Student: The target is an acyltransferase from Methanohalophilus: MRGVNIGNNVYVGYDVVFDRIHPELITVGDYSEIGDKCIISAHSRGTLTTRHAYPRKMEPIEIGSGVSITPGCIIIQGVTIGNDSIIGVGSVVSRDIPPNSLAMGYPARVIKKIGKEEQDKES

The starting nanobody, numbered sequentially, is: QVQLVESGGGLVQAGGSLRLSCAASGFTYRPGFMYWYRQAPGKEREWVAAINLRGDVTEYADSVKGRFTISRDNAKNTVYLQMNSLKPEDTAVYYCYVTQARKYWGQGTQVTVSA

Modelled complex:
Amino acid sequence: MRGVNIGNNVYVGYDVVFDRIHPELITVGDYSEIGDKCIISAHSRGTLTTRHAYPRKMEPIEIGSGVSITPGCIIIQGVTIGNDSIIGVGSVVSRDIPPNSLAMGYPARVIKKIGKEEQDKES
Amino acid sequence: QVQLVESGGGLVQAGGSLRLSCAASGFTYRPGFMYWYRQAPGKEREWVAAINLRGDVTEYADSVKGRFTISRDNAKNTVYLQMNSLKPEDTAVYYCYVTQARKYWGQGTQVTVSA
């Protein structure tokens, strides 16, 4: 986790891989949990012979507060995950996830909105 | 250091419109999601809207959906909240909010909607 911007009360599971080249581009907000074996990579690039066509990408990854990233997820460069969202097991997150959302899949898609206030709507 | 400065609040009659702005500065890199929250007198602070860095993902609380529009201008590091069809229950202090590893709150701007 060296160089990763980690908030308070963050849980990071076993064998989580944070970007070794640009860990400073990764932010994890307070109370978030990152499950085992997740890969969080803030960069990509082409080979020496393909860089002219696929230049280096280095884009911040922002994992918000209260986010649950379950085991086996991959988060790529430039992804922002909004507060209080849940990413389902084994998901590949290549697009931003709005807050208060359950998302999963390859690529991850929002399945439903979640939130504490829904329990008080009908009384 | 990190600053969030809201503006554009004021007094408006019910049914009217108002546009809030929040200028962000002091971040090492642009915040991904930027948020609006509000707090009415005697109530807990509640989430209103969110927008991602690209501006192509937006979300709204049910109470404002269809009436409020969030947008951002990344050249100015500024997020906006266009509030239409305002109601007295929208009266609150409106706060800009960002999280990157820590929580950052603006000082707030008062919106008052009279009947």
């Amino acid at each position: 986790m060296r160089g990763v911007n980690i908030g308070n009360n963050v849980y990071v599971g076993y064998d989580v891989v944070f970007d070794r080249i640009h860990p400073e581009l990764i932010t994890v907000g307070d109370y978030s949990e990152i499950g085992d074996k997740c890969i969080i990579s803030a960069h990509s690039r082409g080979t020496l012979t393909t860089r002219h066509a696929y230049p280096r990408k280095m884009e911040p990854i922002e994992i918000g507060s209260g986010v649950s990233i379950t085991p086996g997820c991959i988060i790529i460069q430039g992804v922002t995950i909004g507060n209080d969202s849940i990413i389902g097991v084994g998901s590949v997150v290549s697009r931003d996830i709005p807050p208060n959302s359950l998302a999963m899949g390859y690529p991850a898609r929002v399945i439903k909105k979640i939130g504490k206030e829904e329990q008080d709507k009908e009384s | 250091q990190v600053q969030l400065v809201e503006s554009g609040g004021g007094l408006v009659q019910a049914g009217g419109s108002l546009r809030l702005s929040c200028a962000a500065s002091g971040f090492t890199y642009r915040p991904g999601f930027m948020y609006w929250y509000r707090q009415a007198p005697g109530k807990e602070r509640e989430w209103v809207a969110a927008i991602n860095l690209r501006g192509d993902v937006t979300e709204y609380a049910d109470s404002v959906k269809g009436r409020f529009t969030i947008s951002r201008d990344n050249a100015k590091n500024t997020v906006y909240l266009q509030m239409n069809s305002l109601k007295p229950e929208d009266t609150a202090v409106y706060y800009c909010y960002v999280t990157q590893a820590r929580k950052y709150w603006g000082q707030g701007t008062q919106v008052t909607v009279s009947a």

Tutor: Every structure and outcome here is computed, and none is measured.

Student: Would Q100R+R102H, in CDR3, disrupt binding to the target?

Tutor: No, it is predicted to enhance binding. Q100 hydrogen-bonds to E62 on a target strand, and R100 makes that a salt bridge. R102 has no steady partner, while H102 grazes the target's G7, N8 and D30. The binder's T99 loses its hydrogen bond to target S65. The charge pairing may explain the gain, but the swaps come together, and both carry forward.

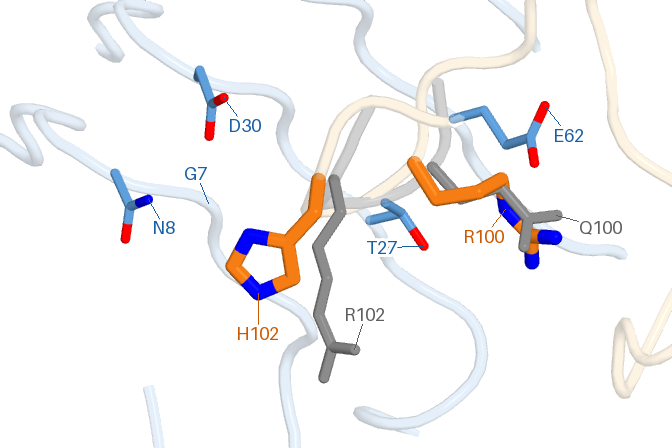
Q100R+R102H near target G7, N8, T27, D30 and E62, with old side chains gray, new ones orange and target residues blue. These views use one predicted model apiece and draw its polar contacts as dashes; the text counts only contacts that most of the models share.

Student: After Y29V+F33W, in CDR1, does binding go down?

Tutor: No, predicted binding goes up. V29 keeps the tyrosine's contact with target P60 but gives up T27 and E62, and the binder's R100 picks up a hydrogen bond to T27. W33 covers the same target loops as phenylalanine, at T80 to G82 and I97 to P99, and adds hydrogen bonds to T80, the I97 backbone and, through its own backbone, E62. Tryptophan offers both a broad ring and an NH donor, which plausibly suits this patch, though neither swap is tested alone. Both stay.

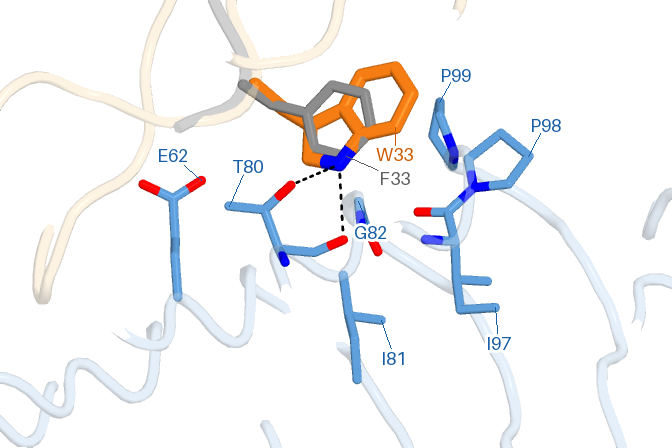
F33W with target E62, T80 to G82 and I97 to P99.

Student: Is binding lost with N52R+H102S?

Tutor: Yes, predicted binding declines sharply, and the mutant has no reliable placement on the target. In the best design so far, CDR2's N52 hydrogen-bonds to target D96, and H102 rests against target G7. Arginine might be too long despite its complementary charge, or serine too small. Neither is kept.

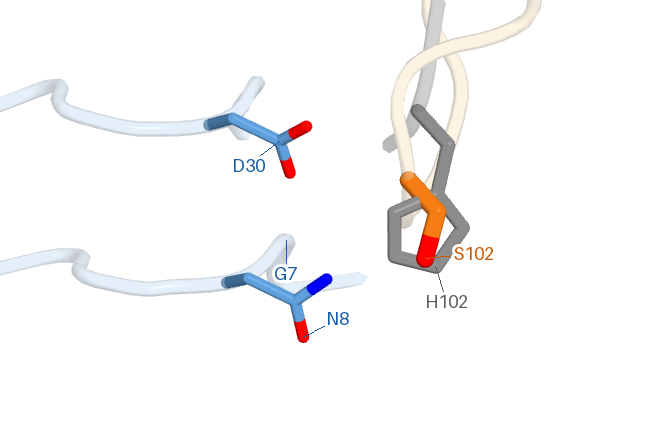
H102S near target G7, N8 and D30.

Student: Would A101N, in CDR3, disrupt binding?

Tutor: Yes, modelled binding is badly disrupted, leaving no trustworthy complex. A101 forms a backbone-to-backbone hydrogen bond with target D30. That requires a close approach, which a larger side chain may obstruct, so alanine stays.

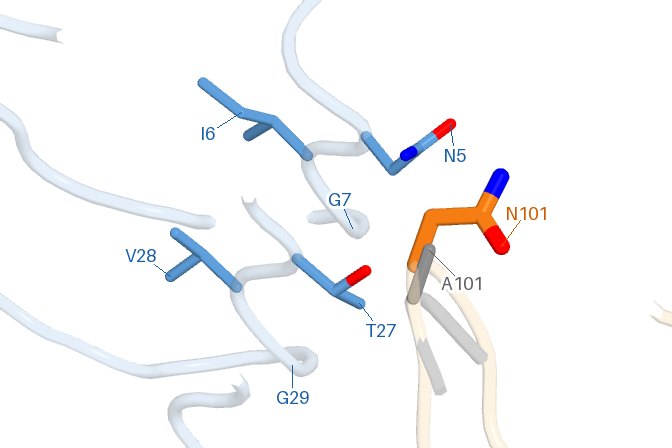
A101N beside target N5 to G7 and T27 to G29.

Student: After Y35R, in CDR1, does binding drop?

Tutor: Yes, it drops steeply in the prediction, with no dependable binding position. Y35 lies against the target's N83 and P99 and hydrogen-bonds to the N83 backbone. Arginine can donate hydrogen bonds too, but probably cannot reproduce the fit of a rigid ring tipped with a hydroxyl. Tyrosine stays.

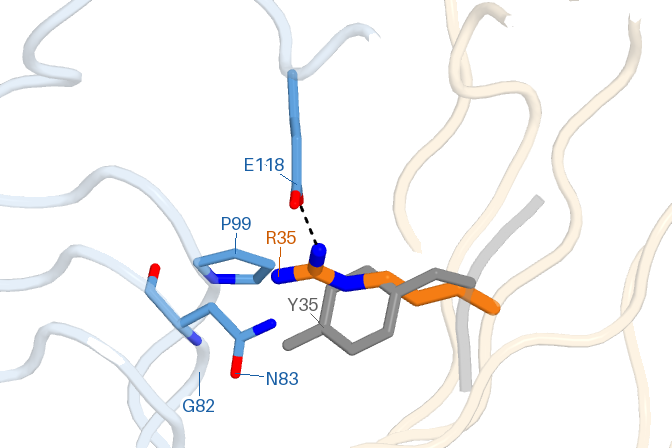
Y35R near target G82, N83 and P99.

Student: Is binding lost with Y35H+L53I?

Tutor: Yes, a large loss is predicted, and the docking is uncertain. Histidine keeps a ring at 35 but may fall short of the target's N83 backbone. L53, in CDR2, only brushes target D96, so I suspect position 35 more, without proof. Both swaps are dropped.

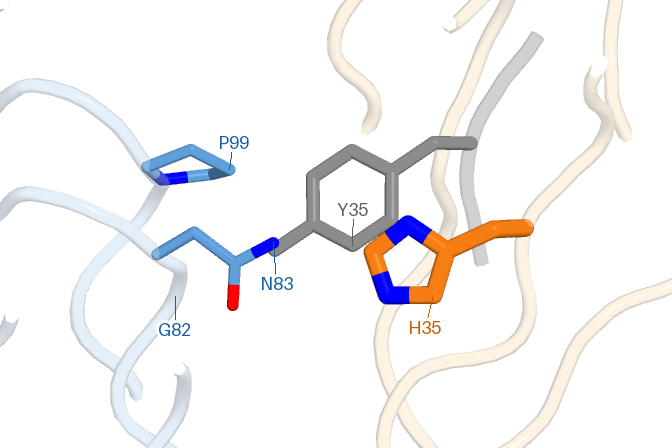
Y35H near target G82, N83 and P99.

Student: Would G32L+Y35T, both in CDR1, disrupt binding?

Tutor: Yes, severely, according to the prediction, which finds no convincing arrangement. G32 hydrogen-bonds through its backbone to target E62, and leucine adds bulk there. Threonine has a hydroxyl but lacks tyrosine's reach toward target N83. Either could be responsible, and neither is kept.

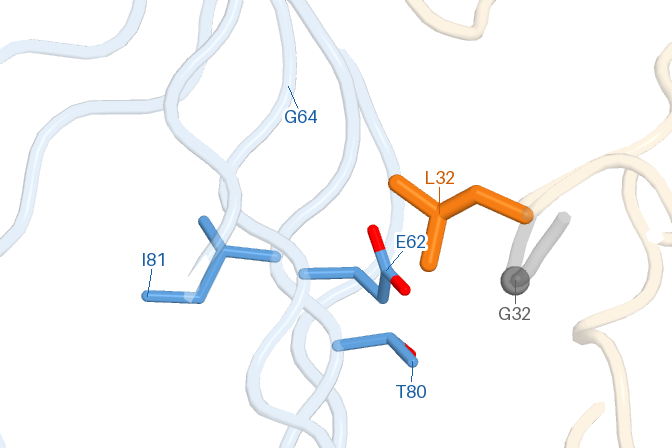
G32L near target E62, G64, T80 and I81.

Student: After V57T, in CDR2, does binding go down?

Tutor: No, predicted binding stays about level. Valine and the similarly shaped threonine both just skim target P98, so this peripheral position seems indifferent to a hydroxyl. The best design so far keeps valine.

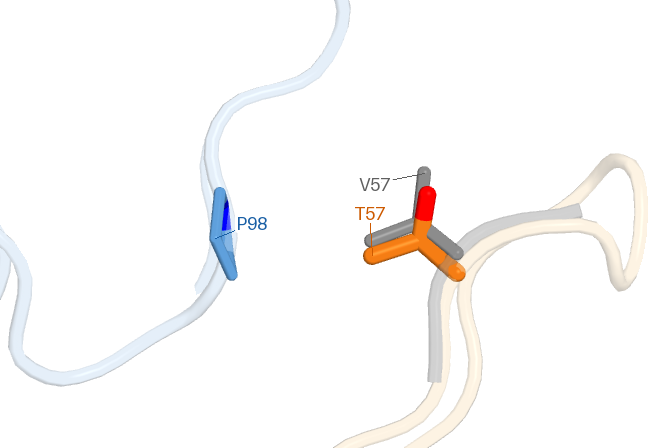
V57T beside target P98.

Student: Is binding lost with G32L+Y97S?

Tutor: Yes, computed binding falls a long way, and no placement is credible. Y97, in CDR3, has only glancing contact with the target's S65 and N83. Leucine again may crowd the backbone bond from position 32 to target E62, though serine could contribute. Both are discarded.

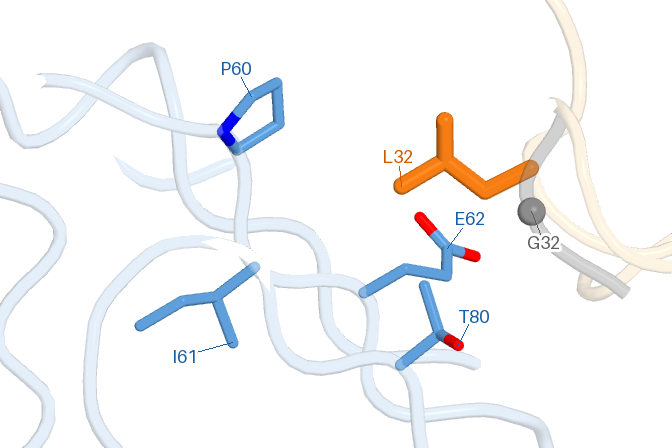
G32L near target P60, I61, E62 and T80.

Student: Would Y35R+A101G disrupt binding?

Tutor: Yes, heavy disruption is predicted, again without a reliable complex. Y35R alone already does that, presumably by losing the fit against target N83 and P99. Glycine might loosen the backbone that meets target D30, but this mutant cannot tell us. Neither carries forward.

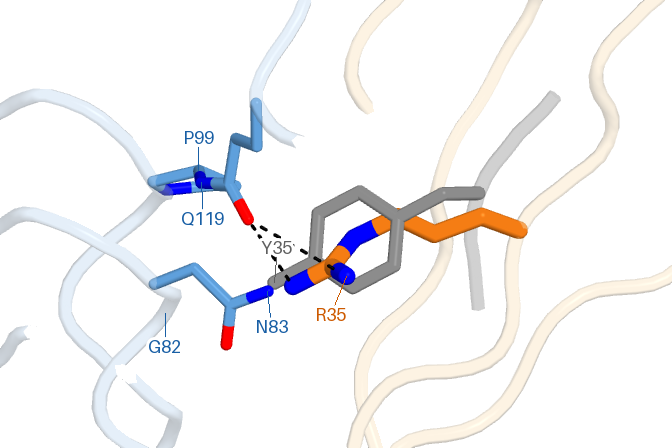
Y35R with target G82, N83 and P99.

Student: After W33Y, does binding weaken?

Tutor: Yes, it is predicted to weaken greatly, and the binder's position becomes uncertain. Tyrosine is aromatic, but its shape and donor position differ from those of tryptophan, which bridges the target's T80 and I97 loops. Since earlier designs accommodate phenylalanine, the hydroxyl may be a poor fit. W33 stays.

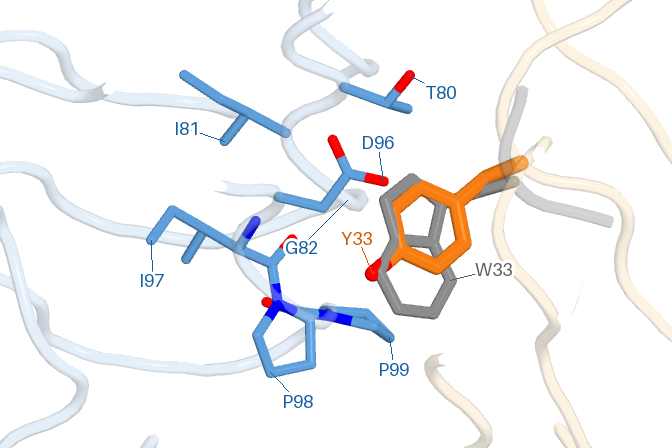
W33Y among target T80 to G82 and D96 to P99.

Student: Is binding lost with Y97Q?

Tutor: No, a large gain is predicted. Where tyrosine only grazes the target's S65 and N83, glutamine hydrogen-bonds to N83. The binder's T99 also gains contact with target G64, and its K103 with target S65. A slimmer, flexible amide seems to suit these polar loops and may let CDR3 settle closer. This mutant becomes the best design so far.

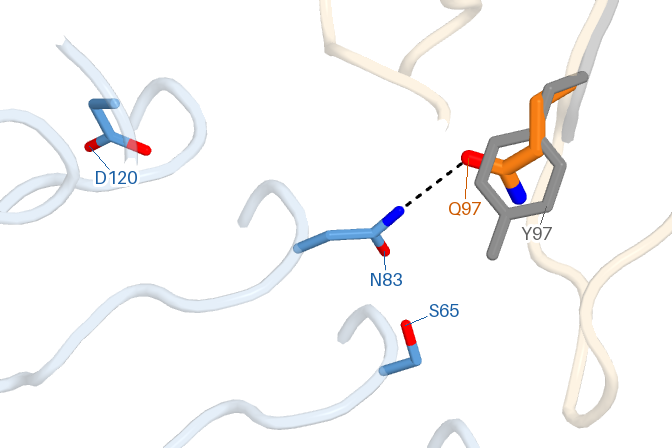
Y97Q near target S65 and N83.

Student: Would G32R+T99H disrupt binding?

Tutor: Yes, modelled binding is much worse. R32 touches the target's P60, E62 and T80 but loses glycine's backbone bond to E62. In CDR3, H99 keeps threonine's hydrogen bond to target N83 and adds one to E62. However, the binder's V29 leaves target P60, and W33 loses its bonds to target E62 and I97. CDR1 appears displaced, and new framework contacts with target K113 do not compensate. Neither swap stays.

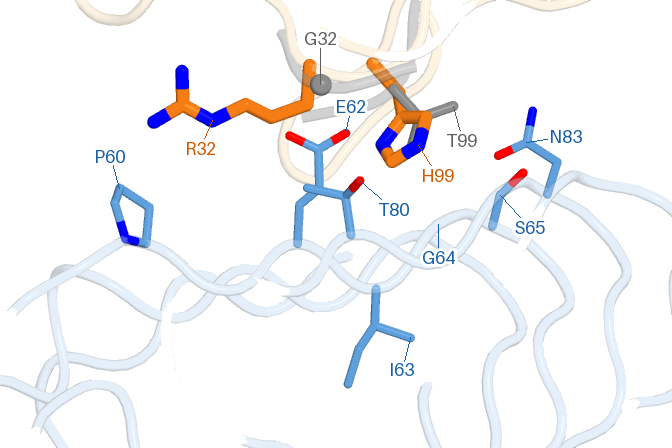
G32R+T99H near target P60, E62, G64, S65, T80 and N83.

Student: After V29F, does binding go down?

Tutor: No, it stays roughly level in the prediction. Phenylalanine keeps valine's contact with target P60 and also reaches L25, while the binder's H102 shifts from target G7 toward D30. There seems to be room for a larger hydrophobic group but little reward, so V29 remains.

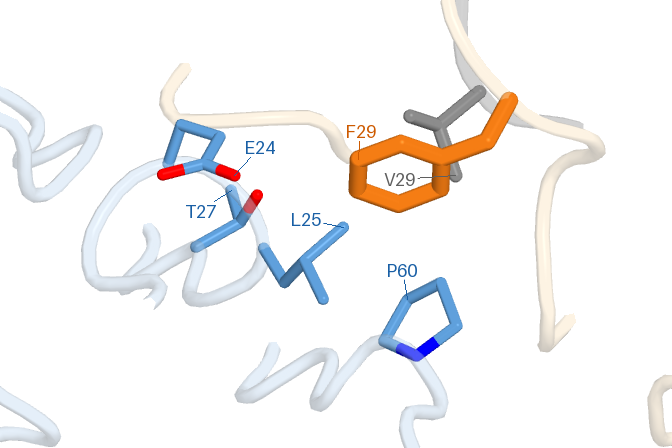
V29F near target L25, T27 and P60.

Student: Is binding lost with G32K+H102N?

Tutor: Yes, predicted binding declines steeply. N102 preserves histidine's hydrogen bond to target D30 but loses G7. K32 lies against the target's E62 and T80 without glycine's backbone bond. The binder's V29 again leaves target P60, and W33 loses bonds to target E62 and the T80 backbone. The resemblance to the G32R mutant suggests that bulk at 32 dislodges CDR1. Both swaps are dropped.

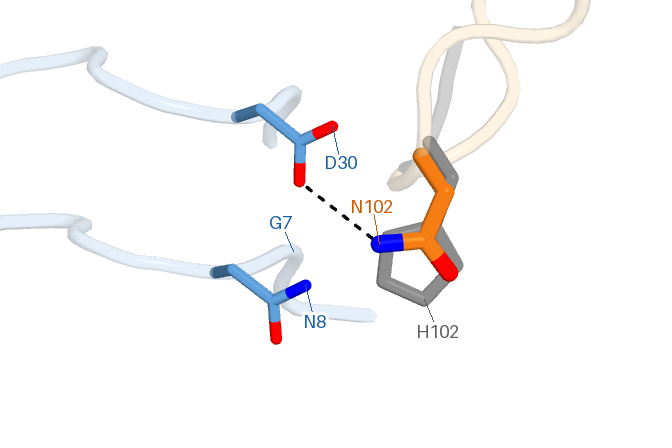
H102N near target G7, N8 and D30.

Student: Would W33K+A101T disrupt binding?

Tutor: Yes, the prediction is far worse, with no settled complex. Lysine lacks the flat surface that tryptophan spreads across the target's loops, and branched threonine may crowd the backbone pairing with target D30. Either could suffice, and neither is kept.

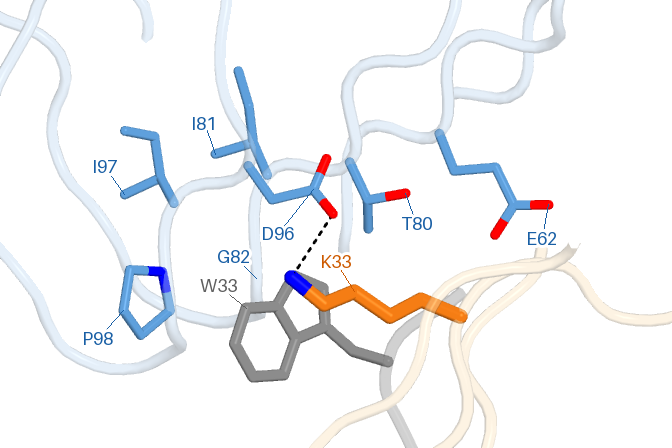
W33K near target E62, T80 to G82 and D96 to P98.

Student: After V29S+Y35F, does binding fall?

Tutor: Yes, predicted binding falls sharply, and the docking is unreliable. Serine offers less hydrophobic surface to target P60. Phenylalanine keeps the ring at 35 but has no hydroxyl for the target's N83 backbone. Their effects cannot be separated, and both are discarded.

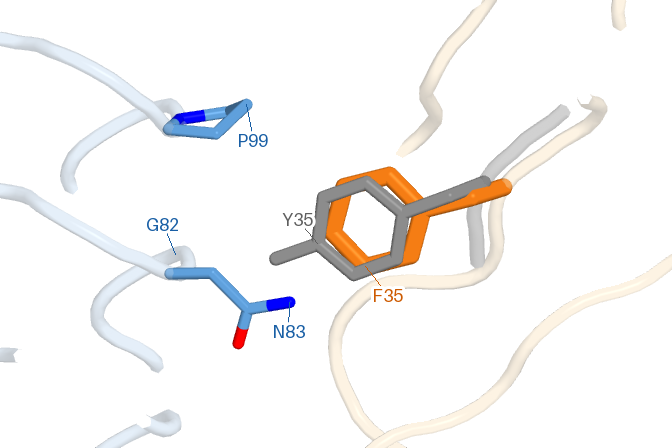
Y35F near target G82, N83 and P99.

Student: Is binding lost with G32A+Y35F?

Tutor: Yes, a large decline is predicted, with no believable placement. Even a methyl group at 32 might hinder the approach to target E62. The missing hydroxyl at 35, shared with the previous mutant, is also a plausible cause, though neither swap is isolated. Neither stays.

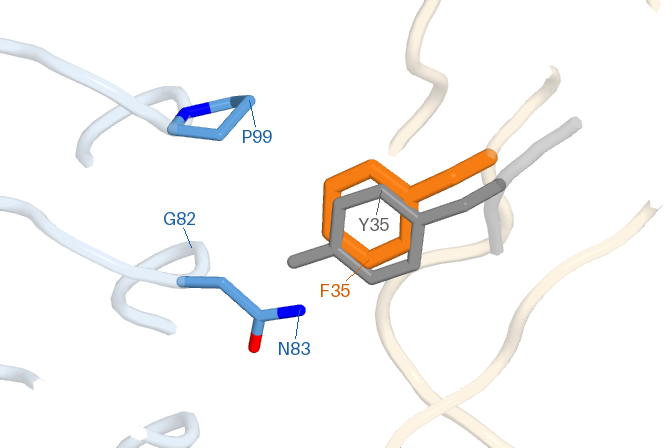
Y35F beside target G82, N83 and P99.

Student: Which design is best overall?

Tutor: The one carrying Y29V+F33W+Y97Q+Q100R+R102H, which is predicted to bind far better than the start, with a confidently modelled interface: QVQLVESGGGLVQAGGSLRLSCAASGFTVRPGWMYWYRQAPGKEREWVAAINLRGDVTEYADSVKGRFTISRDNAKNTVYLQMNSLKPEDTAVYYCQVTRAHKYWGQGTQVTVSA

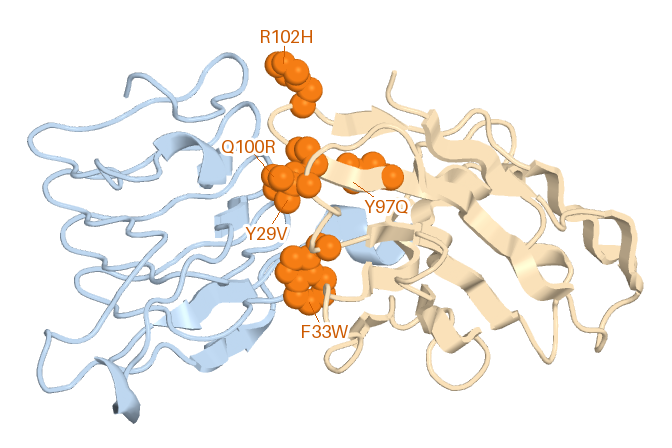
The final complex, with the target pale blue, the binder pale orange and side chains that differ from the start as orange spheres.

Student: What does this target want from a binder?

Tutor: In CDR1, the predictions favor tryptophan at 33, spanning the target's T80 and I97 loops, and tyrosine at 35, reaching the target's N83 backbone. They favor glycine at 32, close to target E62, although every replacement there comes with a second swap. Position 29 accepts valine or phenylalanine against target P60.

In CDR3, they favor glutamine at 97 for target N83, the clearest gain from a single swap, and alanine at 101, where the backbone meets target D30. The best design also has threonine at 99 bonding to target N83, arginine at 100 pairing with target E62, and histidine at 102 by target G7 and D30, though their separate contributions are unknown. In CDR2, N52 bonds to target D96 and E59 pairs with target K113, while 57 tolerates valine or threonine.

The predictions argue against adding bulk at 32 or 101, replacing W33 or Y35 even with another aromatic residue, and accepting new side-chain contacts at the cost of CDR1's backbone hydrogen bonds.